The target was a KTSC domain-containing protein from unclassified Acidobacteriota.

Target sequence: MNLPIQYEGFVISGASRVYNFVVPDIHQGIRQFSVNIPSESFRSTHLKFQDGPAISYERVKQELTGELPAHAQLQIGDQDIAEYLERHYPRKHR

Starting nanobody, numbered sequentially along the chain: QVQLVESGGGSVQAGGSLRLSCAASGVGLTIVAMGWFRQAPGKQREFVAAIMWRSGNTYYADSVKGRFTITRDNAKNTMYLQMDSLKPEDTAVYYCNALRRDSLGNYDSYWGQGTQVTVSS

Predicted starting complex, target first:
Amino acid sequence: MNLPIQYEGFVISGASRVYNFVVPDIHQGIRQFSVNIPSESFRSTHLKFQDGPAISYERVKQELTGELPAHAQLQIGDQDIAEYLERHYPRKHR
Amino acid sequence: QVQLVESGGGSVQAGGSLRLSCAASGVGLTIVAMGWFRQAPGKQREFVAAIMWRSGNTYYADSVKGRFTITRDNAKNTMYLQMDSLKPEDTAVYYCNALRRDSLGNYDSYWGQGTQVTVSS
């Protein structure tokens, strides 16, 4: 079942971009999730600014399908980026 | 501080209608979303409907789609739930819930006291 994860935009906070989402959680009420992506990640990887909302959405979705309670303040790390890029920009296989 | 006051609950026969209201008040109020949740005796609280304040986008639990309609009045900081074709299974305490953002960018959630809806067959 798809959760109604509503993207609310991003802000710049220090050395990061913070992407905001709102989700009606059936047990905990209407919740907000923030996804922090270090600005350096957009320079040091192939992750583009236009990928920010999509990778962040996937991170919120992953959190909501995991063990409870879901954490409201989330981070995007190198492994998240590598997995996202492989799914969306797969390298040519042998 | 944000205060939420529900009203409009009561008793009706199956097939009837009720309209719930939830008025929000408080200093520096920036509502992000509001919604309705309900809890029947001996059951866990469940989502009913929500509305995103700026966009007006609405979301409904499958059990109420087509029967319930959530709306808002931005000027009054009030949301409404029109409940039509009511069933005994809709009997519960209905709670208003609001998400707001303060001037520092922090998000807070608030609950009303609840209003009883009873649907008899």

All structures were modelled, and every effect on binding is a prediction rather than a measurement.

The first mutant, D108S, replaced a CDR3 aspartate that had no stable contact with the target. The predicted verdict was neutral. Ser108 formed no lasting contact either, suggesting that this charge mattered little. The starting design remained the template, the best design so far, on which each new mutant was built.

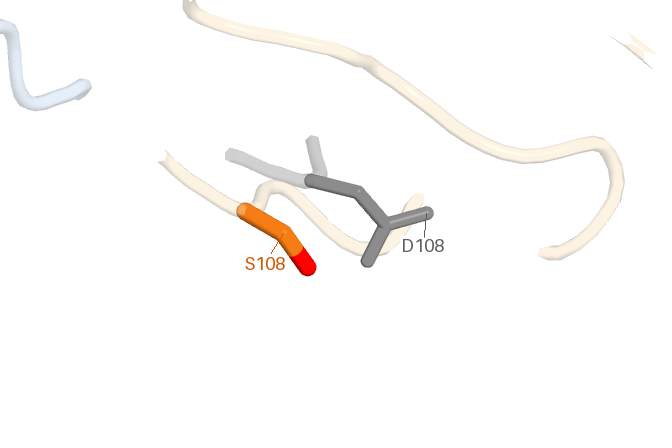
D108S, with the old side chain gray and the new one orange; target residues, blue in other close-ups, are too distant to be drawn. Throughout, dashed lines are the polar contacts of just the one model drawn; the discussion ignores those that don't recur across predictions.

A33V+Y107F altered Ala33 in CDR1, which lay against target Ile30, and Tyr107 in CDR3, which rested on target Gln32. Predicted affinity declined sharply. Both replacements kept those partners, so the contacts offered no explanation, although a branched valine may have crowded the space beside Ile30.

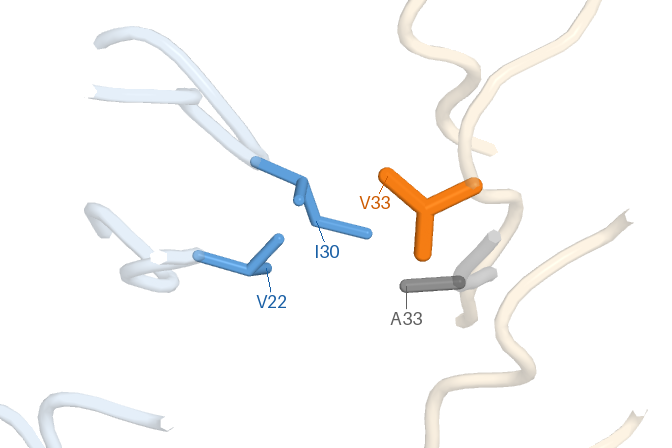
A33V beside target Val22 and Ile30.

A33V+N57S+L99K combined the same valine with mutations at Asn57 in CDR2, which grazed target Gln6, and Leu99 in CDR3, which contacted target Val22, Ile30 and Gln32. Together they greatly lowered modelled affinity. No reliable binding orientation emerged. A charged lysine would plausibly suit that largely hydrophobic patch poorly, but its effect was not isolated.

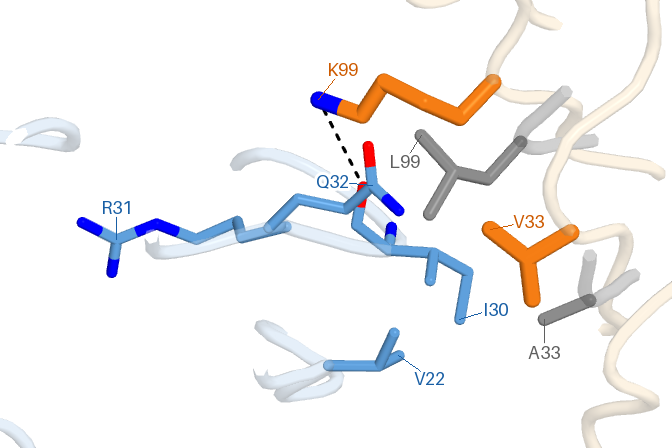
L99K and A33V with target Val22, Ile30, Arg31 and Gln32.

R54S+R100F+S109N replaced arginines in CDR2 and CDR3 that lacked persistent contacts, along with CDR3 Ser109, which brushed target Ile30. The computed outcome was positive for binding, and this mutant became the template. Asn109 hydrogen-bonded to the backbone of target Gln28 and Ile30 and lay against Gly29 and Ile30, while binder Ala33 lost its Ile30 contact. Ser54 and Phe100 remained unengaged, so an amide reaching the target strand was the likeliest explanation, though it was never tested alone.

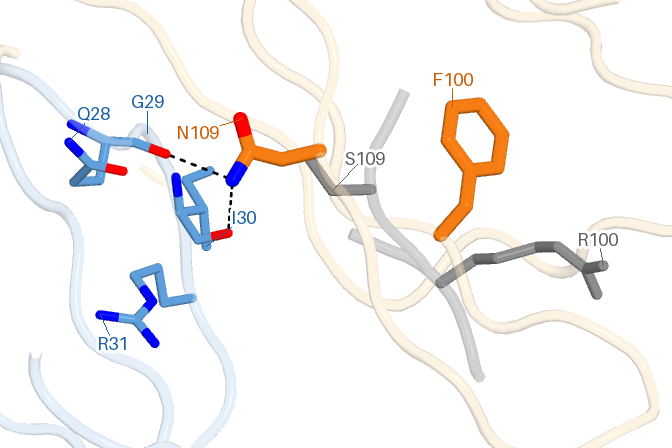
S109N and R100F with target Gln28, Gly29, Ile30 and Arg31.

Y59Q+Y107R exchanged CDR2 Tyr59, then against target Gln6, and Tyr107, against target Gln32. The mutant was predicted to rank below the template. Gln59 contacted target Pro4 and Gln6, and Arg107 added a hydrogen bond to Gln32. These flexible polar side chains perhaps could not compensate for the lost aromatic surfaces.

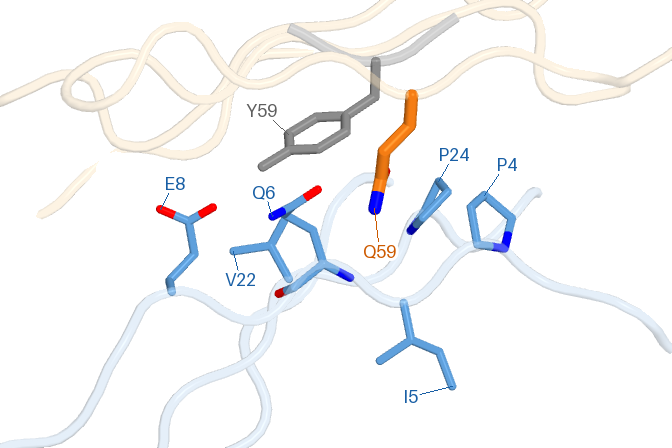
Y59Q among target residues including Pro4, Gln6 and Pro24.

G35D+Y107W changed CDR1 Gly35, at the margin of target Ile30, and enlarged the ring resting on target Gln32. The result was expected to be a far poorer binder. It could not be placed confidently on the target, possibly because aspartate introduced bulk and charge near a hydrophobic side chain, although the tryptophan may have contributed.

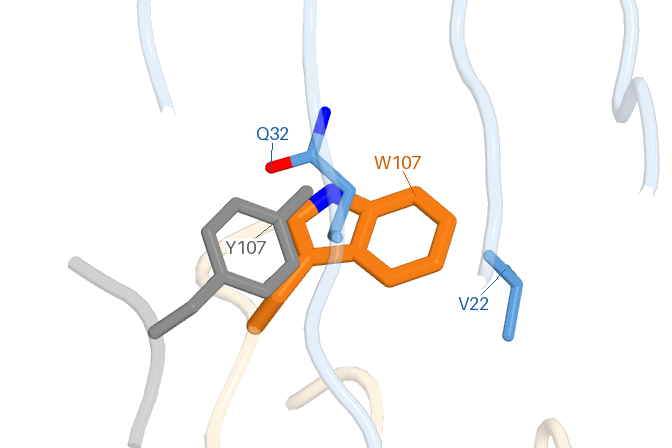
Y107W with target Val22 and Gln32.

N97R+L99P+Y107R altered CDR3, where Asn97 touched target Gly29 and hydrogen-bonded to the Ile30 backbone, Leu99 met Ile30, and Tyr107 met Gln32. The computed verdict was a large loss. No dependable complex was obtained. Arginine may have been too long to preserve the bond made by Asn97, and proline may have distorted the binder's backbone.

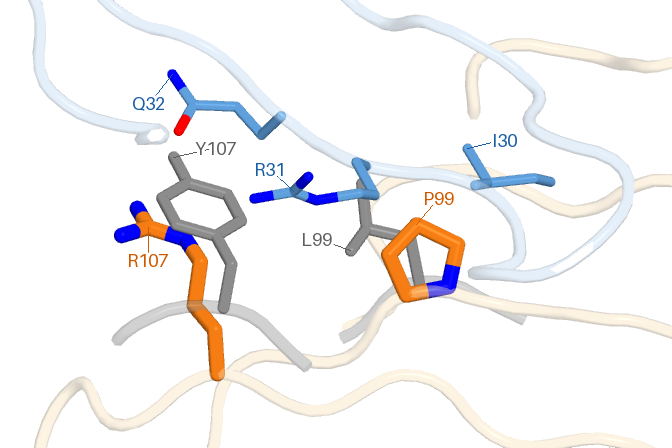
Y107R and L99P laid onto the template's pose, with target Ile30, Arg31 and Gln32.

M52I+Y107W replaced CDR2 Met52, which lay across target Glu8 and Val22, and the tyrosine beside target Gln32. Predicted affinity declined. Both new residues retained those partners, but binder Asn109 no longer packed against target Ile30. Altered side-chain shapes may have shifted the fit along that strand.

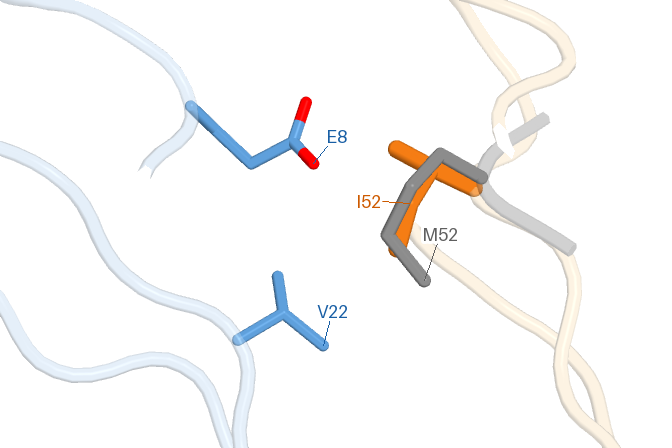
M52I with target Glu8 and Val22.

Y59L+N97Y+L99P changed the tyrosine on target Gln6, the asparagine bonded to the target Ile30 backbone, and the leucine against that same isoleucine. The combination greatly lowered computed affinity. The binding orientation was again uncertain, consistent with a need for Asn97, Leu99 or both.

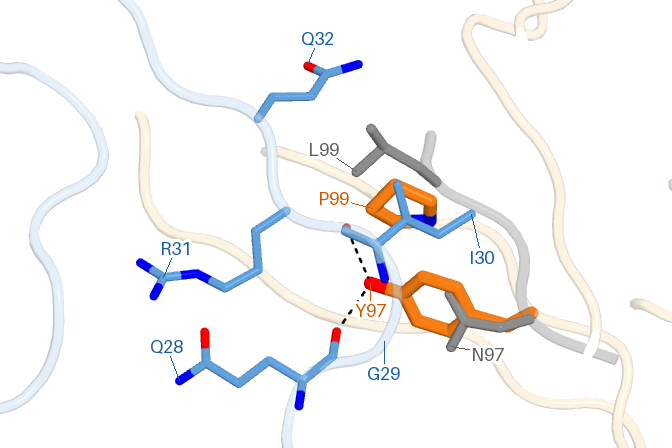
N97Y and L99P with the target strand from Gln28 to Gln32.

S55D introduced a charge at CDR2 Ser55, which had no consistent target partner. Against the template, the computed outcome was flat. Asp55 found no steady partner either, which probably explained the indifference, and the mutation was not retained.

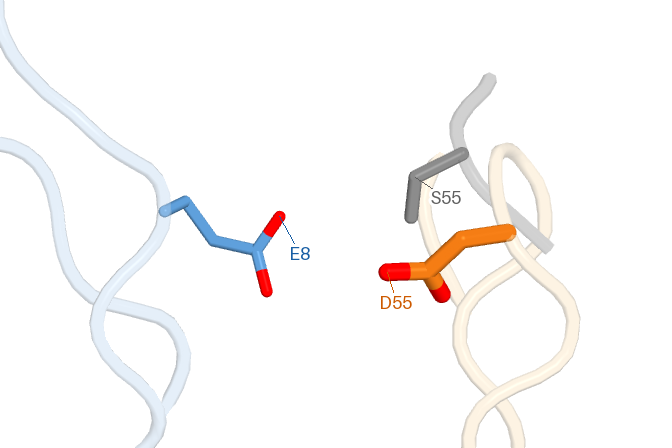
S55D near target Glu8.

M52F+S55D paired that mutation with replacement of the methionine on target Glu8 and Val22. This mutant was predicted to rank above the template and succeeded it. Phe52 packed against target Gln6 and Val22. Binder Asp55 and Asn57 hydrogen-bonded to Gln6, Ser54 bonded to Glu8, and Ala33 regained target Ile30, although Tyr59 left Gln6. Since S55D alone had been neutral, the phenylalanine appeared necessary, perhaps because its rigid ring seated CDR2 where the polar residues could engage.

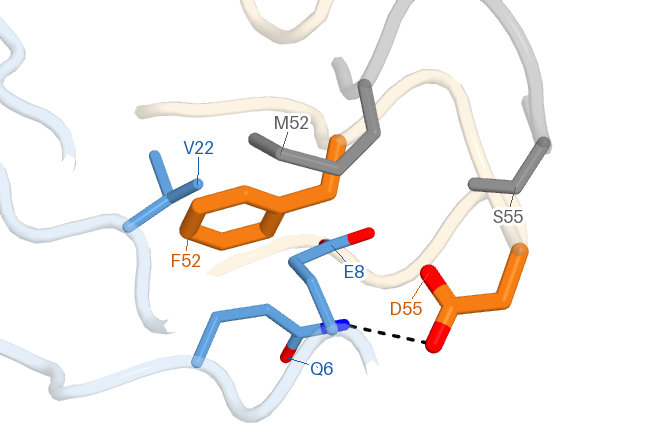
M52F and S55D with target Gln6, Glu8 and Val22.

F52M+Y107F reverted the ring on target Gln6 and Val22 and removed the hydroxyl from the tyrosine on target Gln32. The result was expected to be a poorer binder. Met52 returned to target Glu8 and Val22, and the hydrogen bonds from binder Ser54 and Asp55 disappeared, while Phe107 stayed on Gln32. This supported an organizing role for Phe52.

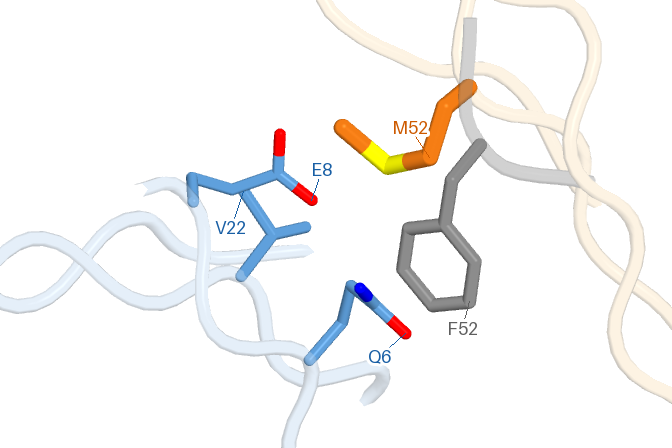
F52M with target Gln6, Glu8 and Val22.

L99I substituted an isomer for the leucine then contacting target Val22, Ile30 and Arg31. The predicted verdict was neutral, and the template was kept. Ile99 met target Ile30 and Gln32. Elsewhere the binder gained contacts with target His27 but lost hydrogen bonds from Ser54 and Asn57, changes that may have offset each other.

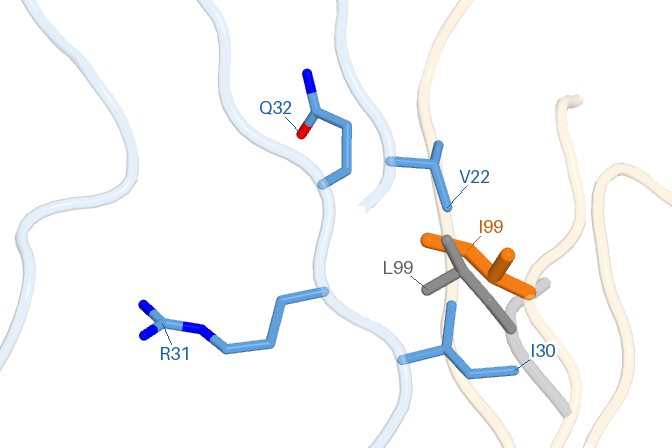
L99I with target Val22, Ile30, Arg31 and Gln32.

A33T+D55N+L99A changed the alanine on target Ile30, the aspartate bonded to target Gln6, and the leucine spanning target Val22, Ile30 and Arg31. Modelled affinity declined steeply. Thr33 touched Val22 and Ile30, but Asn55 only skimmed Gln6 and Ala99 reached only Ile30. Reduced hydrophobic packing, lost hydrogen bonding and branching at position 33 could each have contributed.

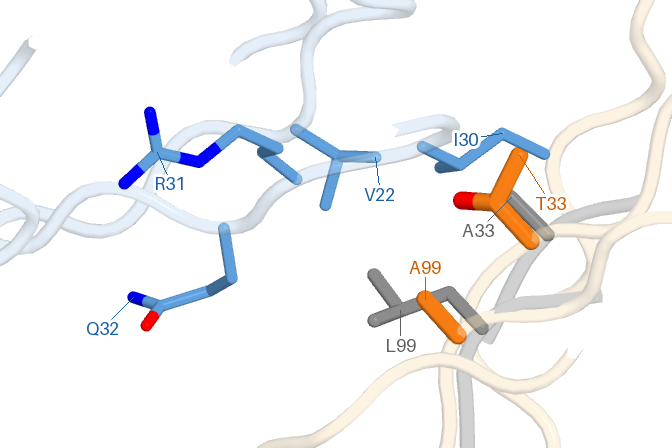
L99A and A33T with target Val22, Ile30, Arg31 and Gln32.

Y107F alone removed the hydroxyl from the ring on target Gln32. It left predicted affinity essentially unchanged and was not carried forward. Phe107 kept the contact, so the hydroxyl seemed dispensable. This implicated F52M in the loss with F52M+Y107F and, less directly because the template differed, A33V in the loss with A33V+Y107F.

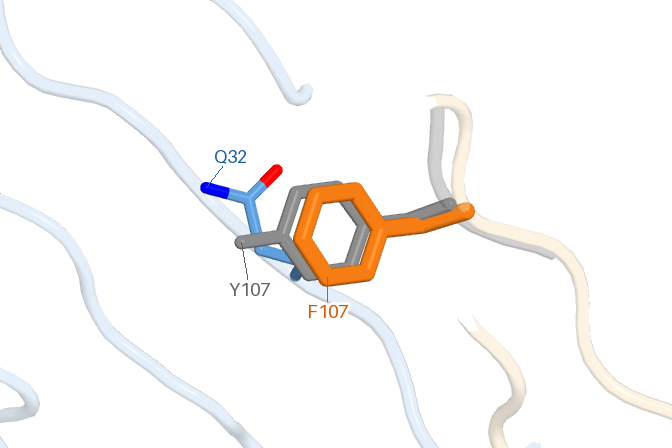
Y107F beside target Gln32.

Y59R replaced the CDR2 tyrosine, which by then rested on target Pro4. The computed outcome was flat for binding, leaving the template in place. Arg59 also lay against Pro4, its aliphatic stem presumably standing in for the ring.

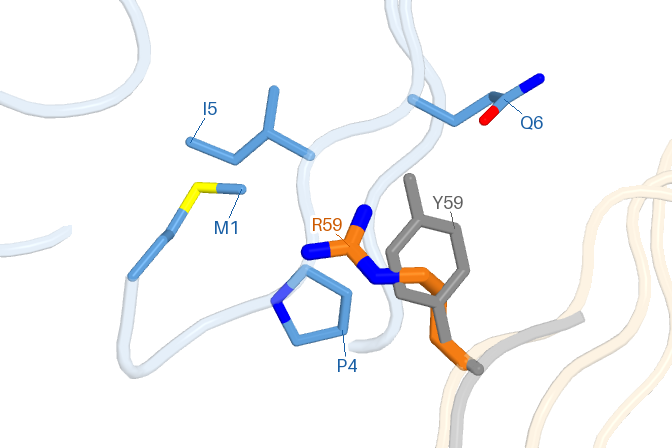
Y59R with target Met1, Pro4, Ile5 and Gln6.

A50V enlarged CDR2 Ala50, which made only glancing contact with target Pro24. The mutant was predicted to rank above the template and was adopted. Val50 lightly touched target Pro4, Pro24 and Ile30, and binder framework Phe37 gained contact with target Asp25. The added methyl groups probably occupied spare room among these nonpolar residues.

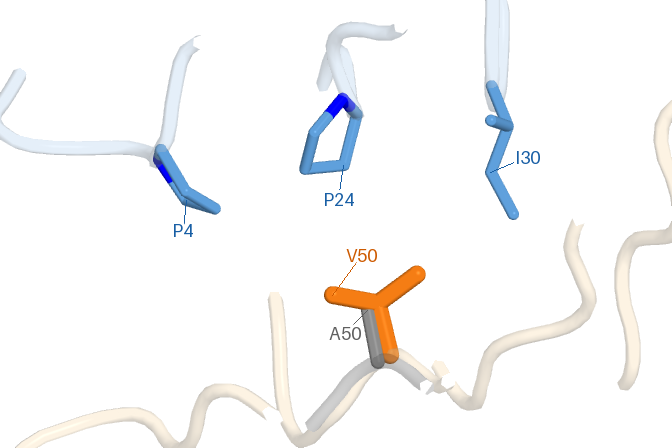
A50V with target Pro4, Pro24 and Ile30.

F52M+L99D+N109D altered the ring on target Gln6 and Val22, the leucine on target Val22 and Ile30 through Gln32, and the asparagine bonded to the target backbone at Gln28 and Ile30. The result was expected to be a far poorer binder. No trustworthy placement was found. Beyond the loss of the ring, one aspartate likely brought charge into a hydrophobic patch, while the other lacked the amide's hydrogen-bond donor.

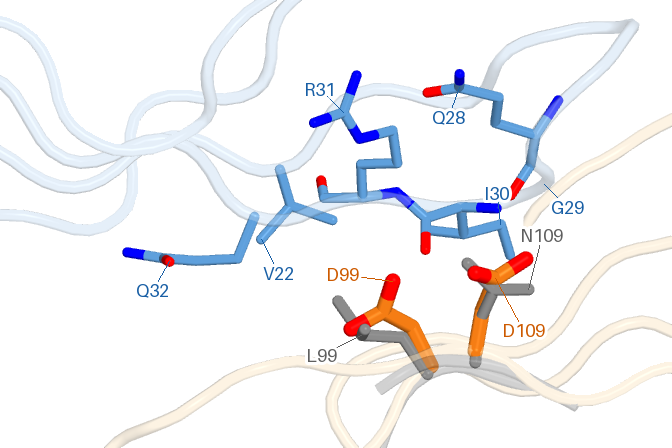
L99D and N109D laid onto the template's pose, with target Val22 and Gln28 through Gln32.

The best design overall carried A50V+M52F+R54S+S55D+R100F+S109N. It was predicted to bind far better than the starting nanobody, with a confidently modelled interface.

Its sequence was: QVQLVESGGGSVQAGGSLRLSCAASGVGLTIVAMGWFRQAPGKQREFVAVIFWSDGNTYYADSVKGRFTITRDNAKNTMYLQMDSLKPEDTAVYYCNALFRDSLGNYDNYWGQGTQVTVSS

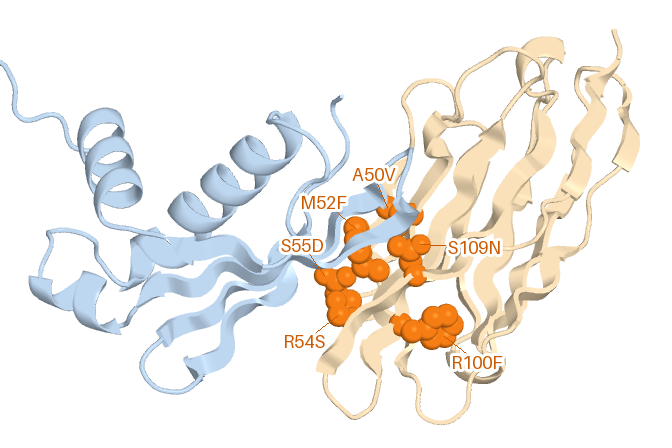
The whole final complex, with the target pale blue, the binder pale orange and side chains differing from the start as orange spheres.

The predictions favored a binder that covered target Val22, Pro24 and Ile30 with nonpolar side chains while hydrogen-bonding to the strand from Gln28 to Gln32. In CDR3, this meant short, neutral amides at Asn97 and Asn109 for the target backbone, leucine or isoleucine at position 99, and tyrosine or phenylalanine at 107 against target Gln32. In CDR2, it meant valine at 50 and phenylalanine at 52, with Ser54 and Asp55 bonding to target Glu8 and Gln6, respectively. Binder position 59 accepted tyrosine or arginine against target Pro4. Framework Phe37, Phe47 and Trp111 supplied further packing but were never varied.

The predictions disfavored mutants with charge, proline or alanine at binder position 99, branched residues in place of Ala33, bulky replacements for Asn97, aspartate at 35 or 109, and arginine or tryptophan at 107. Each of these appeared only alongside other mutations, so their individual costs remained inferences.